An exposed phenylalanine, flanked by a methionine and an arginine, marks the helical site examined here on a four helix bundle protein from Bdellovibrionales. The binder is a 126-residue nanobody, numbered sequentially along the chain rather than by an antibody scheme. All structures and binding outcomes below are computed predictions, not measurements.

Target sequence: MNLEWEMSKFRTLDLAIEYYSLIERIKLPHHLREQIPRAASSVSLNLAEGNAKLSYLDKKRIYQIALGSFRESQTILKLGRVEDREVERVADHLGACLYKLTTFQVPNKQKSPSP

Starting nanobody: DVQLVESGGGLVQAGGSLRLSCAASGFTFSNYLMYWGRQAPGKGREWVSGISVRGDTAAYASSVKGRFTISRDNAKNTLYLQMNNLKPEDTALYYCVKDSLDLGSDKPNTSWEFYWGQGTQVTVSS

The two are predicted to dock like this:
Amino acid sequence: MNLEWEMSKFRTLDLAIEYYSLIERIKLPHHLREQIPRAASSVSLNLAEGNAKLSYLDKKRIYQIALGSFRESQTILKLGRVEDREVERVADHLGACLYKLTTFQVPNKQKSPSP
Amino acid sequence: DVQLVESGGGLVQAGGSLRLSCAASGFTFSNYLMYWGRQAPGKGREWVSGISVRGDTAAYASSVKGRFTISRDNAKNTLYLQMNNLKPEDTALYYCVKDSLDLGSDKPNTSWEFYWGQGTQVTVSS
Repeated sequence: MNLEWEMSKFRTLDLAIEYYSLIERIKLPHHLREQIPRAASSVSLNLAEGNAKLSYLDKKRIYQIALGSFRESQTILKLGRVEDREVERVADHLGACLYKLTTFQVPNKQKSPSP
Repeated sequence: DVQLVESGGGLVQAGGSLRLSCAASGFTFSNYLMYWGRQAPGKGREWVSGISVRGDTAAYASSVKGRFTISRDNAKNTLYLQMNNLKPEDTALYYCVKDSLDLGSDKPNTSWEFYWGQGTQVTVSS
């Protein structure tokens, strides 16, 4: 319905998939290497689930789970002392987009975007 | 200044095909997700398709999936929409849309607004 919402969902999922791909190629200590794929993939999986939900409250709950998984993956990267400029750039964009989805409110009135 | 100039619209019989183009300037095209949107007579604007910065991932509205193909040529700063098996309900003003997020930047764009072109008219007769 809200077309900016649709574009924001596509943008966020695309970033989450790119983030996962970047994480797959970084070097981490063995125990962190085993842990981070679950946290990182959970971002994409919960975004896809939230995108499919019909109610706003269900969407918000699932998007909050995705944000939590993202923050968990960020903590794992900090523990592994990852210093990778591209990972950091993609993560910053993804984090901002995830936060926007968790705080987005659908207006009571429908209106066209301004030109 | 950001400019998005759509072209390739026109009048076509149902079942026909058209290819829309969007010439982009005033920004680093390859850093931005791009979209097609449309507005049918008497309706609000709707999302049609989106494409990743590298052009390797795309998504479509259910009403056009399987019939429309989005693509981009980053060397030519051009976005495309191939529209096949057109139907009267595809009649609309079609817009090229630029995301606000510069994915090459170290700092996210806090505005998160989208920029829309002027549009190109597609009319599908029965």

In the starting model, the nanobody's Y35, W47 and F114 surround target M7, while its R54 and D99 form salt bridges with target E18 and R11, respectively. CDR3 also reaches the helix bearing target H93. Each mutant is built on, and compared with, the best design so far, called the template.

## Mutant 1: F114→I

When F114→I is applied in CDR3, binding should strengthen. The phenylalanine lies against target E4, M7 and R11, whereas the smaller isoleucine concentrates on M7. Elsewhere, nanobody L33 gains target F10 and nanobody P108 leaves target D92. A branched aliphatic group may fit the flexible methionine better than a broad ring does. I114 is carried forward.

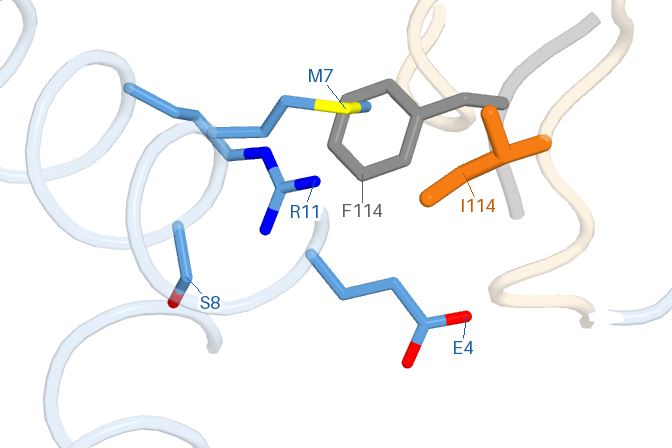
F114→I beside target E4, M7, S8 and R11, with the old side chain gray, the new one orange and target residues blue. The close-ups each come from a single predicted structure, whose polar contacts are dashed; the text follows the consensus of the predictions, so the two can differ.

## Mutant 2: G50→Y and D106→E

Swapped into the template, G50→Y in CDR2 and D106→E in CDR3 severely impair predicted binding. The tyrosine presses against target F10, which glycine only grazes, and glutamate preserves the aspartate's salt bridge to target R85. The nanobody shifts, and its D102 loses a backbone hydrogen bond to target H93. Crowding at position 50 is plausible, but neither replacement is tested alone. Both are dropped.

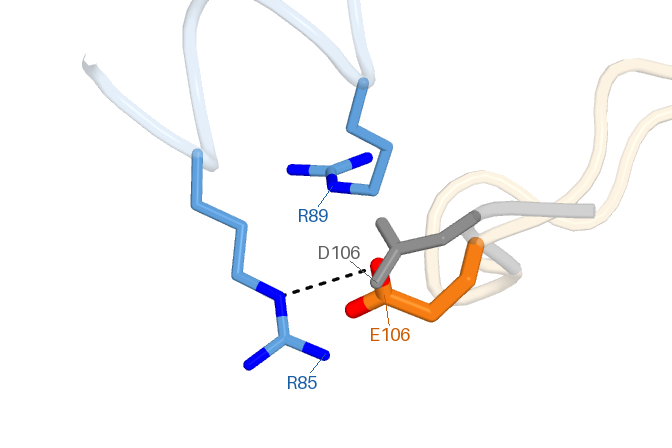
D106→E with target R85 and R89.

## Mutant 3: L33→Y

With L33→Y in CDR1, predicted affinity increases greatly. Leucine touches target F10 and R11. Tyrosine keeps both, extends to target D14 and L15, and hydrogen-bonds to D14. Nanobody T57 also meets target F10, while nanobody L101 leaves target R11. Tyrosine probably suits this mixed surface because its ring covers nonpolar atoms while its hydroxyl engages the carboxylate. This mutant becomes the template.

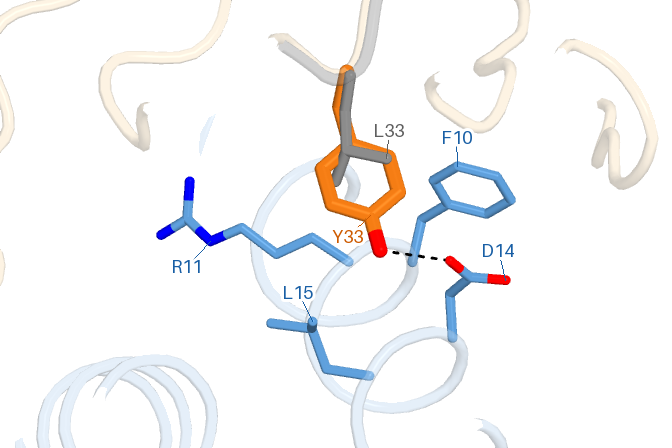
L33→Y with target F10, R11, D14 and L15.

## Mutant 4: Y33→T and D106→Y

Combining Y33→T and D106→Y seems to hurt predicted binding badly. The nanobody cannot be placed reliably, so its new contacts are unknown. Threonine is probably too short to reproduce the tyrosine's reach to target D14, and position 106 loses the charge that pairs with target R85. Either could contribute, and the template stands.

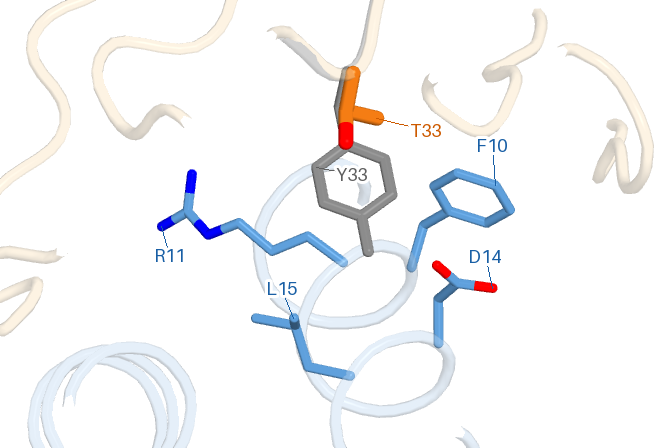
Y33→T, laid onto the earlier design's pose, with target F10, R11, D14 and L15.

## Mutant 5: L103→N

The CDR3 replacement L103→N gives a predicted loss of affinity. Leucine rests against target L15 and makes a backbone hydrogen bond to target R89. Asparagine retains that bond and adds hydrogen bonding to target H93, but gives up L15. The new bonds may not repay the cost of stripping water from a polar amide. The template keeps L103.

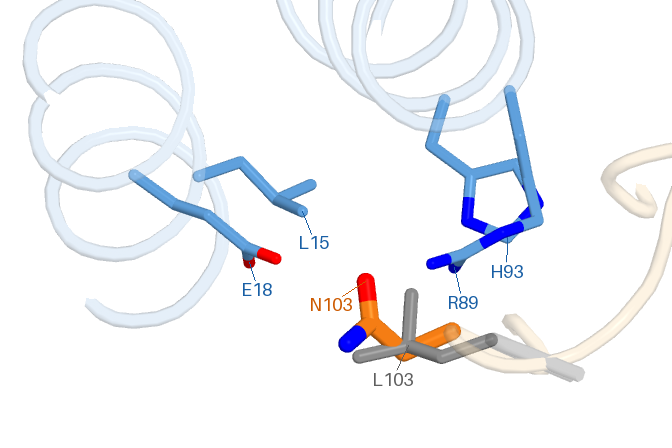
L103→N with target L15, E18, R89 and H93.

## Mutant 6: S52→K

When S52→K is introduced in CDR2, binding should weaken sharply. Serine only brushes target F10 and D14, whereas lysine forms a salt bridge with D14. However, nanobody T57 loses target F10 and nanobody L103 loses target L15. The long side chain appears to disturb more packing than its charge pairing is worth, and it is not retained.

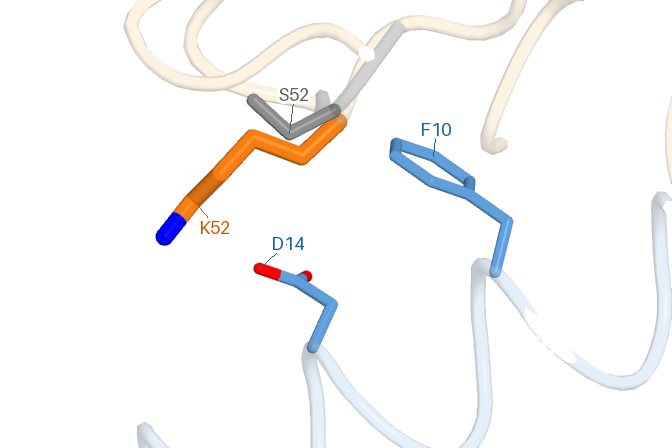
S52→K with target F10 and D14.

## Mutant 7: G50→R and I114→L

Placed in the template together, G50→R and I114→L greatly impair modelled binding. No dependable arrangement of the complex emerges. In the template, G50 sits close to target F10, and I114 now touches target E4 and M7. As in mutant 2, a large residue at position 50 is suspect, although the leucine cannot be cleared. Neither is kept.

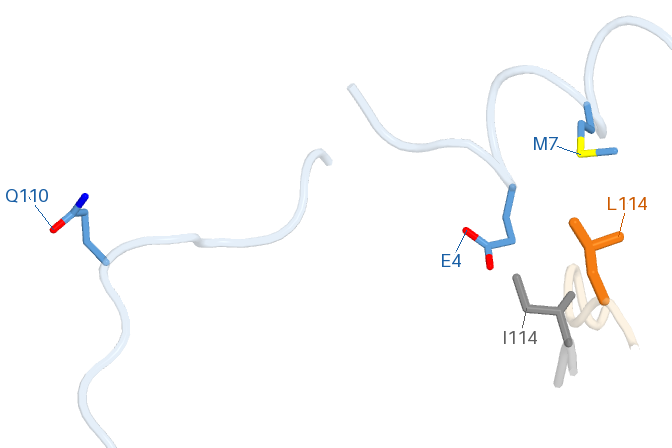
I114→L with target E4, M7 and Q110.

## Mutant 8: L101→D

With L101→D in CDR3, predicted affinity is roughly maintained. Leucine's packing against target H93 gives way to a hydrogen bond with the same residue. Nanobody T57 also bonds to target D14, and nanobody T110 meets target A96 and C97. Histidine can accept nonpolar or polar partners, which may explain the even trade. The template keeps L101.

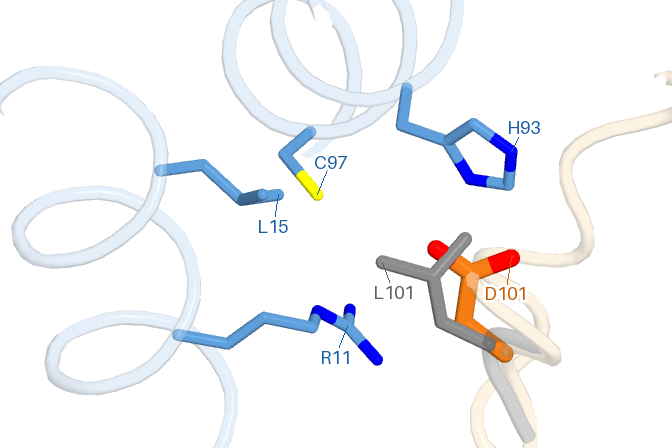
L101→D with target R11, L15, H93 and C97.

## Mutant 9: G104→E and I114→F

The CDR3 pair G104→E and I114→F appears to hurt computed binding. Position 104 remains at the fringe of target R89, and position 114 still touches target E4 and M7, so the contacts offer no explanation. The result agrees with the preference for isoleucine in mutant 1, though the glutamate may also matter. Both are discarded.

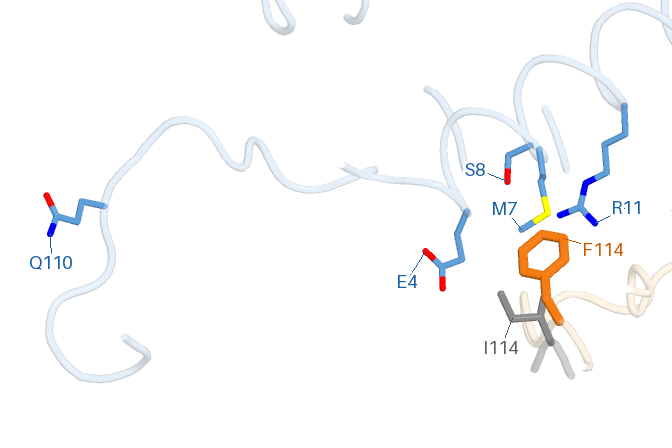
I114→F with target E4, M7, S8, R11 and Q110.

## Mutant 10: D102→Q

D102→Q in CDR3 yields a predicted affinity loss. The aspartate makes only marginal contact with target H93 in this template, while the glutamine mutant forms a backbone hydrogen bond to it. That gain does not account for the decline, and D102 stays.

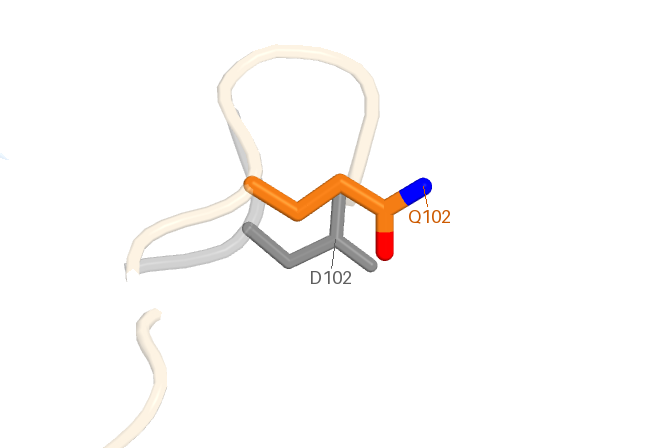
D102→Q, with no target residue near enough to be drawn.

## Mutant 11: Y35→K

When Y35→K is applied in CDR1, binding should weaken greatly. Tyrosine spans target M7 and F10, but lysine holds only M7. The nanobody shifts, and its W112 loses contact with target R11. A flexible, charged chain is probably a poor substitute for a ring on this hydrophobic patch. The template is unchanged.

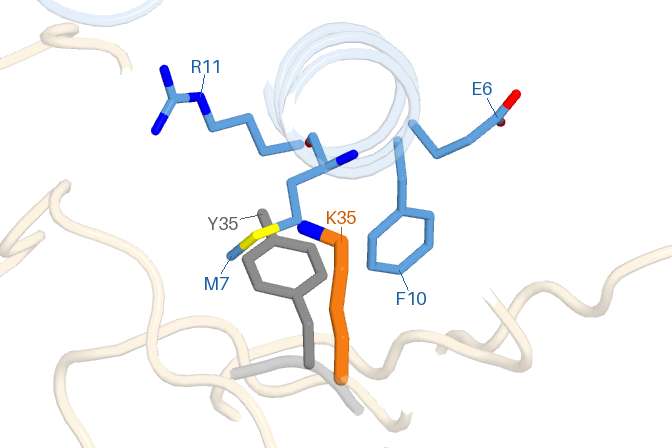
Y35→K with target E6, M7, F10 and R11.

## Mutant 12: S52→W

Swapped into the template, S52→W severely impairs predicted binding. Serine sits near target F10 and D14, but tryptophan meets target H93 in a displaced complex. As with lysine, nanobody T57 and L103 lose target F10 and L15, respectively. Similar damage from such different side chains suggests limited room, and S52 is retained.

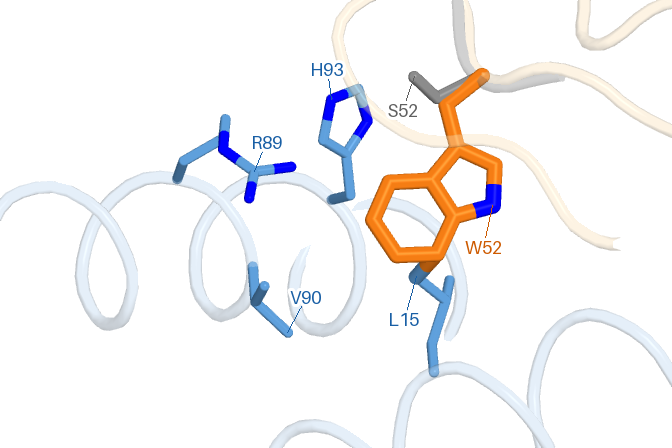
S52→W, with the old binder laid onto the new pose, beside target L15, R89, V90 and H93.

## Mutant 13: Y35→D

The Y35→D mutant's predicted affinity decreases. Aspartate keeps the tyrosine's contact with target M7 but not F10, and nanobody W112 again leaves target R11. New contacts from nanobody T57 to target D14 and from nanobody D99 to target M7 apparently do not compensate. Since either charge fares worse here, the missing ring is a likely cause. Y35 stays.

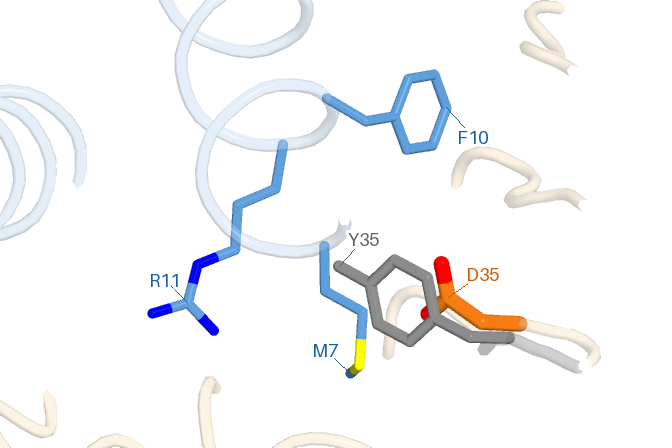
Y35→D with target M7, F10 and R11.

## Mutant 14: Y35→R

Y35→R seems to hurt modelled binding severely. The nanobody adopts a different pose, in which position 35 abandons target M7 and F10. The arginine instead hydrogen-bonds to target S41 and S42 and lies against target R38, bringing like charges together. This suggests that the tyrosine helps fix the nanobody's placement, and the template keeps it.

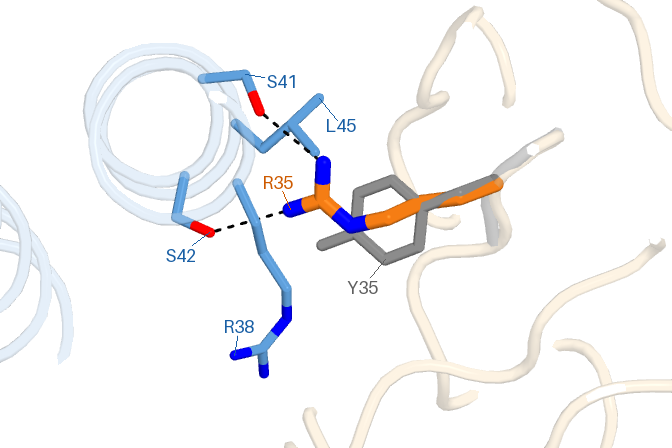
Y35→R, with the old binder laid onto the new pose, beside target R38, S41, S42 and L45.

## Mutant 15: A59→R

A59→R in CDR2 leads to a predicted drop in affinity. Both residues touch target F10, so the contacts leave the result unexplained, although a bulky, charged group may be costly beside that ring. The replacement is not adopted.

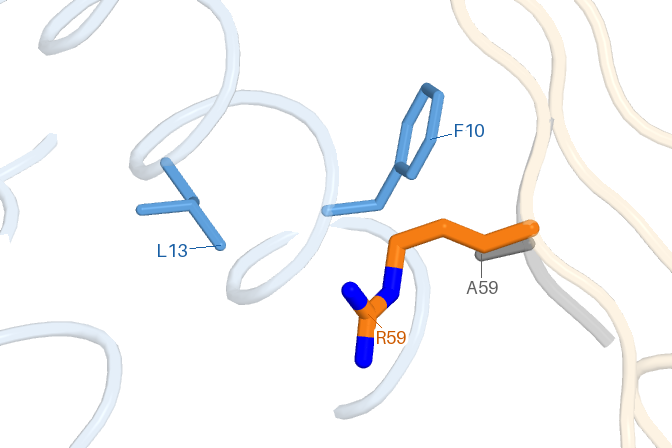
A59→R with target F10 and L13.

## Mutant 16: L103→V and P108→T

When L103→V and P108→T are applied in CDR3, binding should strengthen. Valine gives up the leucine's contacts with target L15 and R89 for a backbone hydrogen bond to target H93. Proline has no stable target contact, whereas threonine hydrogen-bonds to the backbones and side chains of target D92 and H93 and rests against target A96. Its hydroxyl and backbone NH, both absent from proline, could explain the gain, but the replacements are not tested separately. Both are carried forward.

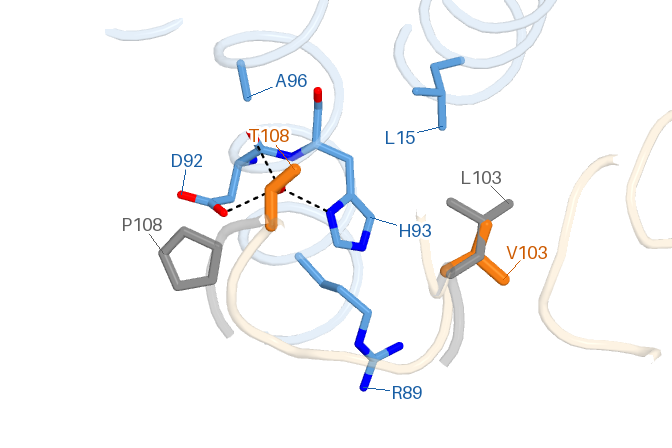
L103→V and P108→T with target L15, R89, D92, H93 and A96.

## Resulting design and target preferences

Mutant 16 is the best design overall, combining L33→Y, L103→V, P108→T and F114→I. Its interface is modelled with confidence, and it is predicted to bind far better than the starting nanobody.

Final sequence: DVQLVESGGGLVQAGGSLRLSCAASGFTFSNYYMYWGRQAPGKGREWVSGISVRGDTAAYASSVKGRFTISRDNAKNTLYLQMNNLKPEDTALYYCVKDSLDVGSDKTNTSWEIYWGQGTQVTVSS

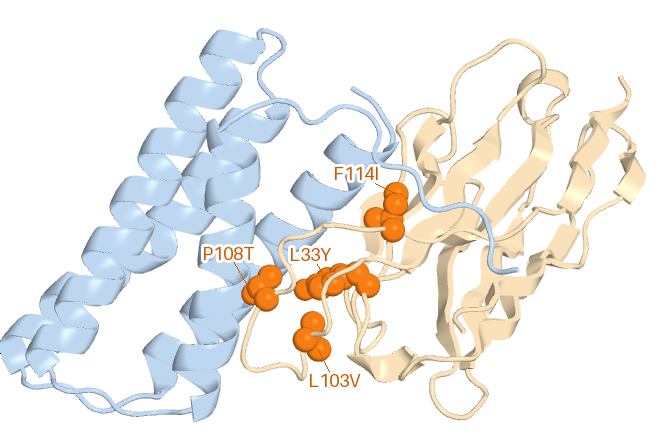
The whole final complex, with the target pale blue, the binder pale orange and side chains that differ from the start as orange spheres.

Around target M7, F10, R11 and D14, the predictions favor tyrosines at nanobody positions 33 and 35, isoleucine over phenylalanine at 114, and small residues at 52, 59 and probably 50. Nanobody R54, D99 and D106 supply salt bridges to target E18, R11 and R89, respectively, though their individual value is untested.

Along the helix carrying target H93, the predictions favor a CDR3 that keeps D102 and pairs an aliphatic residue at 103 with a hydrogen-bonding threonine at 108. Nanobody W112 covers target A96, C97 and K100, and position 101 accepts leucine or aspartate. The changes to avoid are charge at 35, bulk beside target F10, and new polar contacts that disrupt the packing around that ring.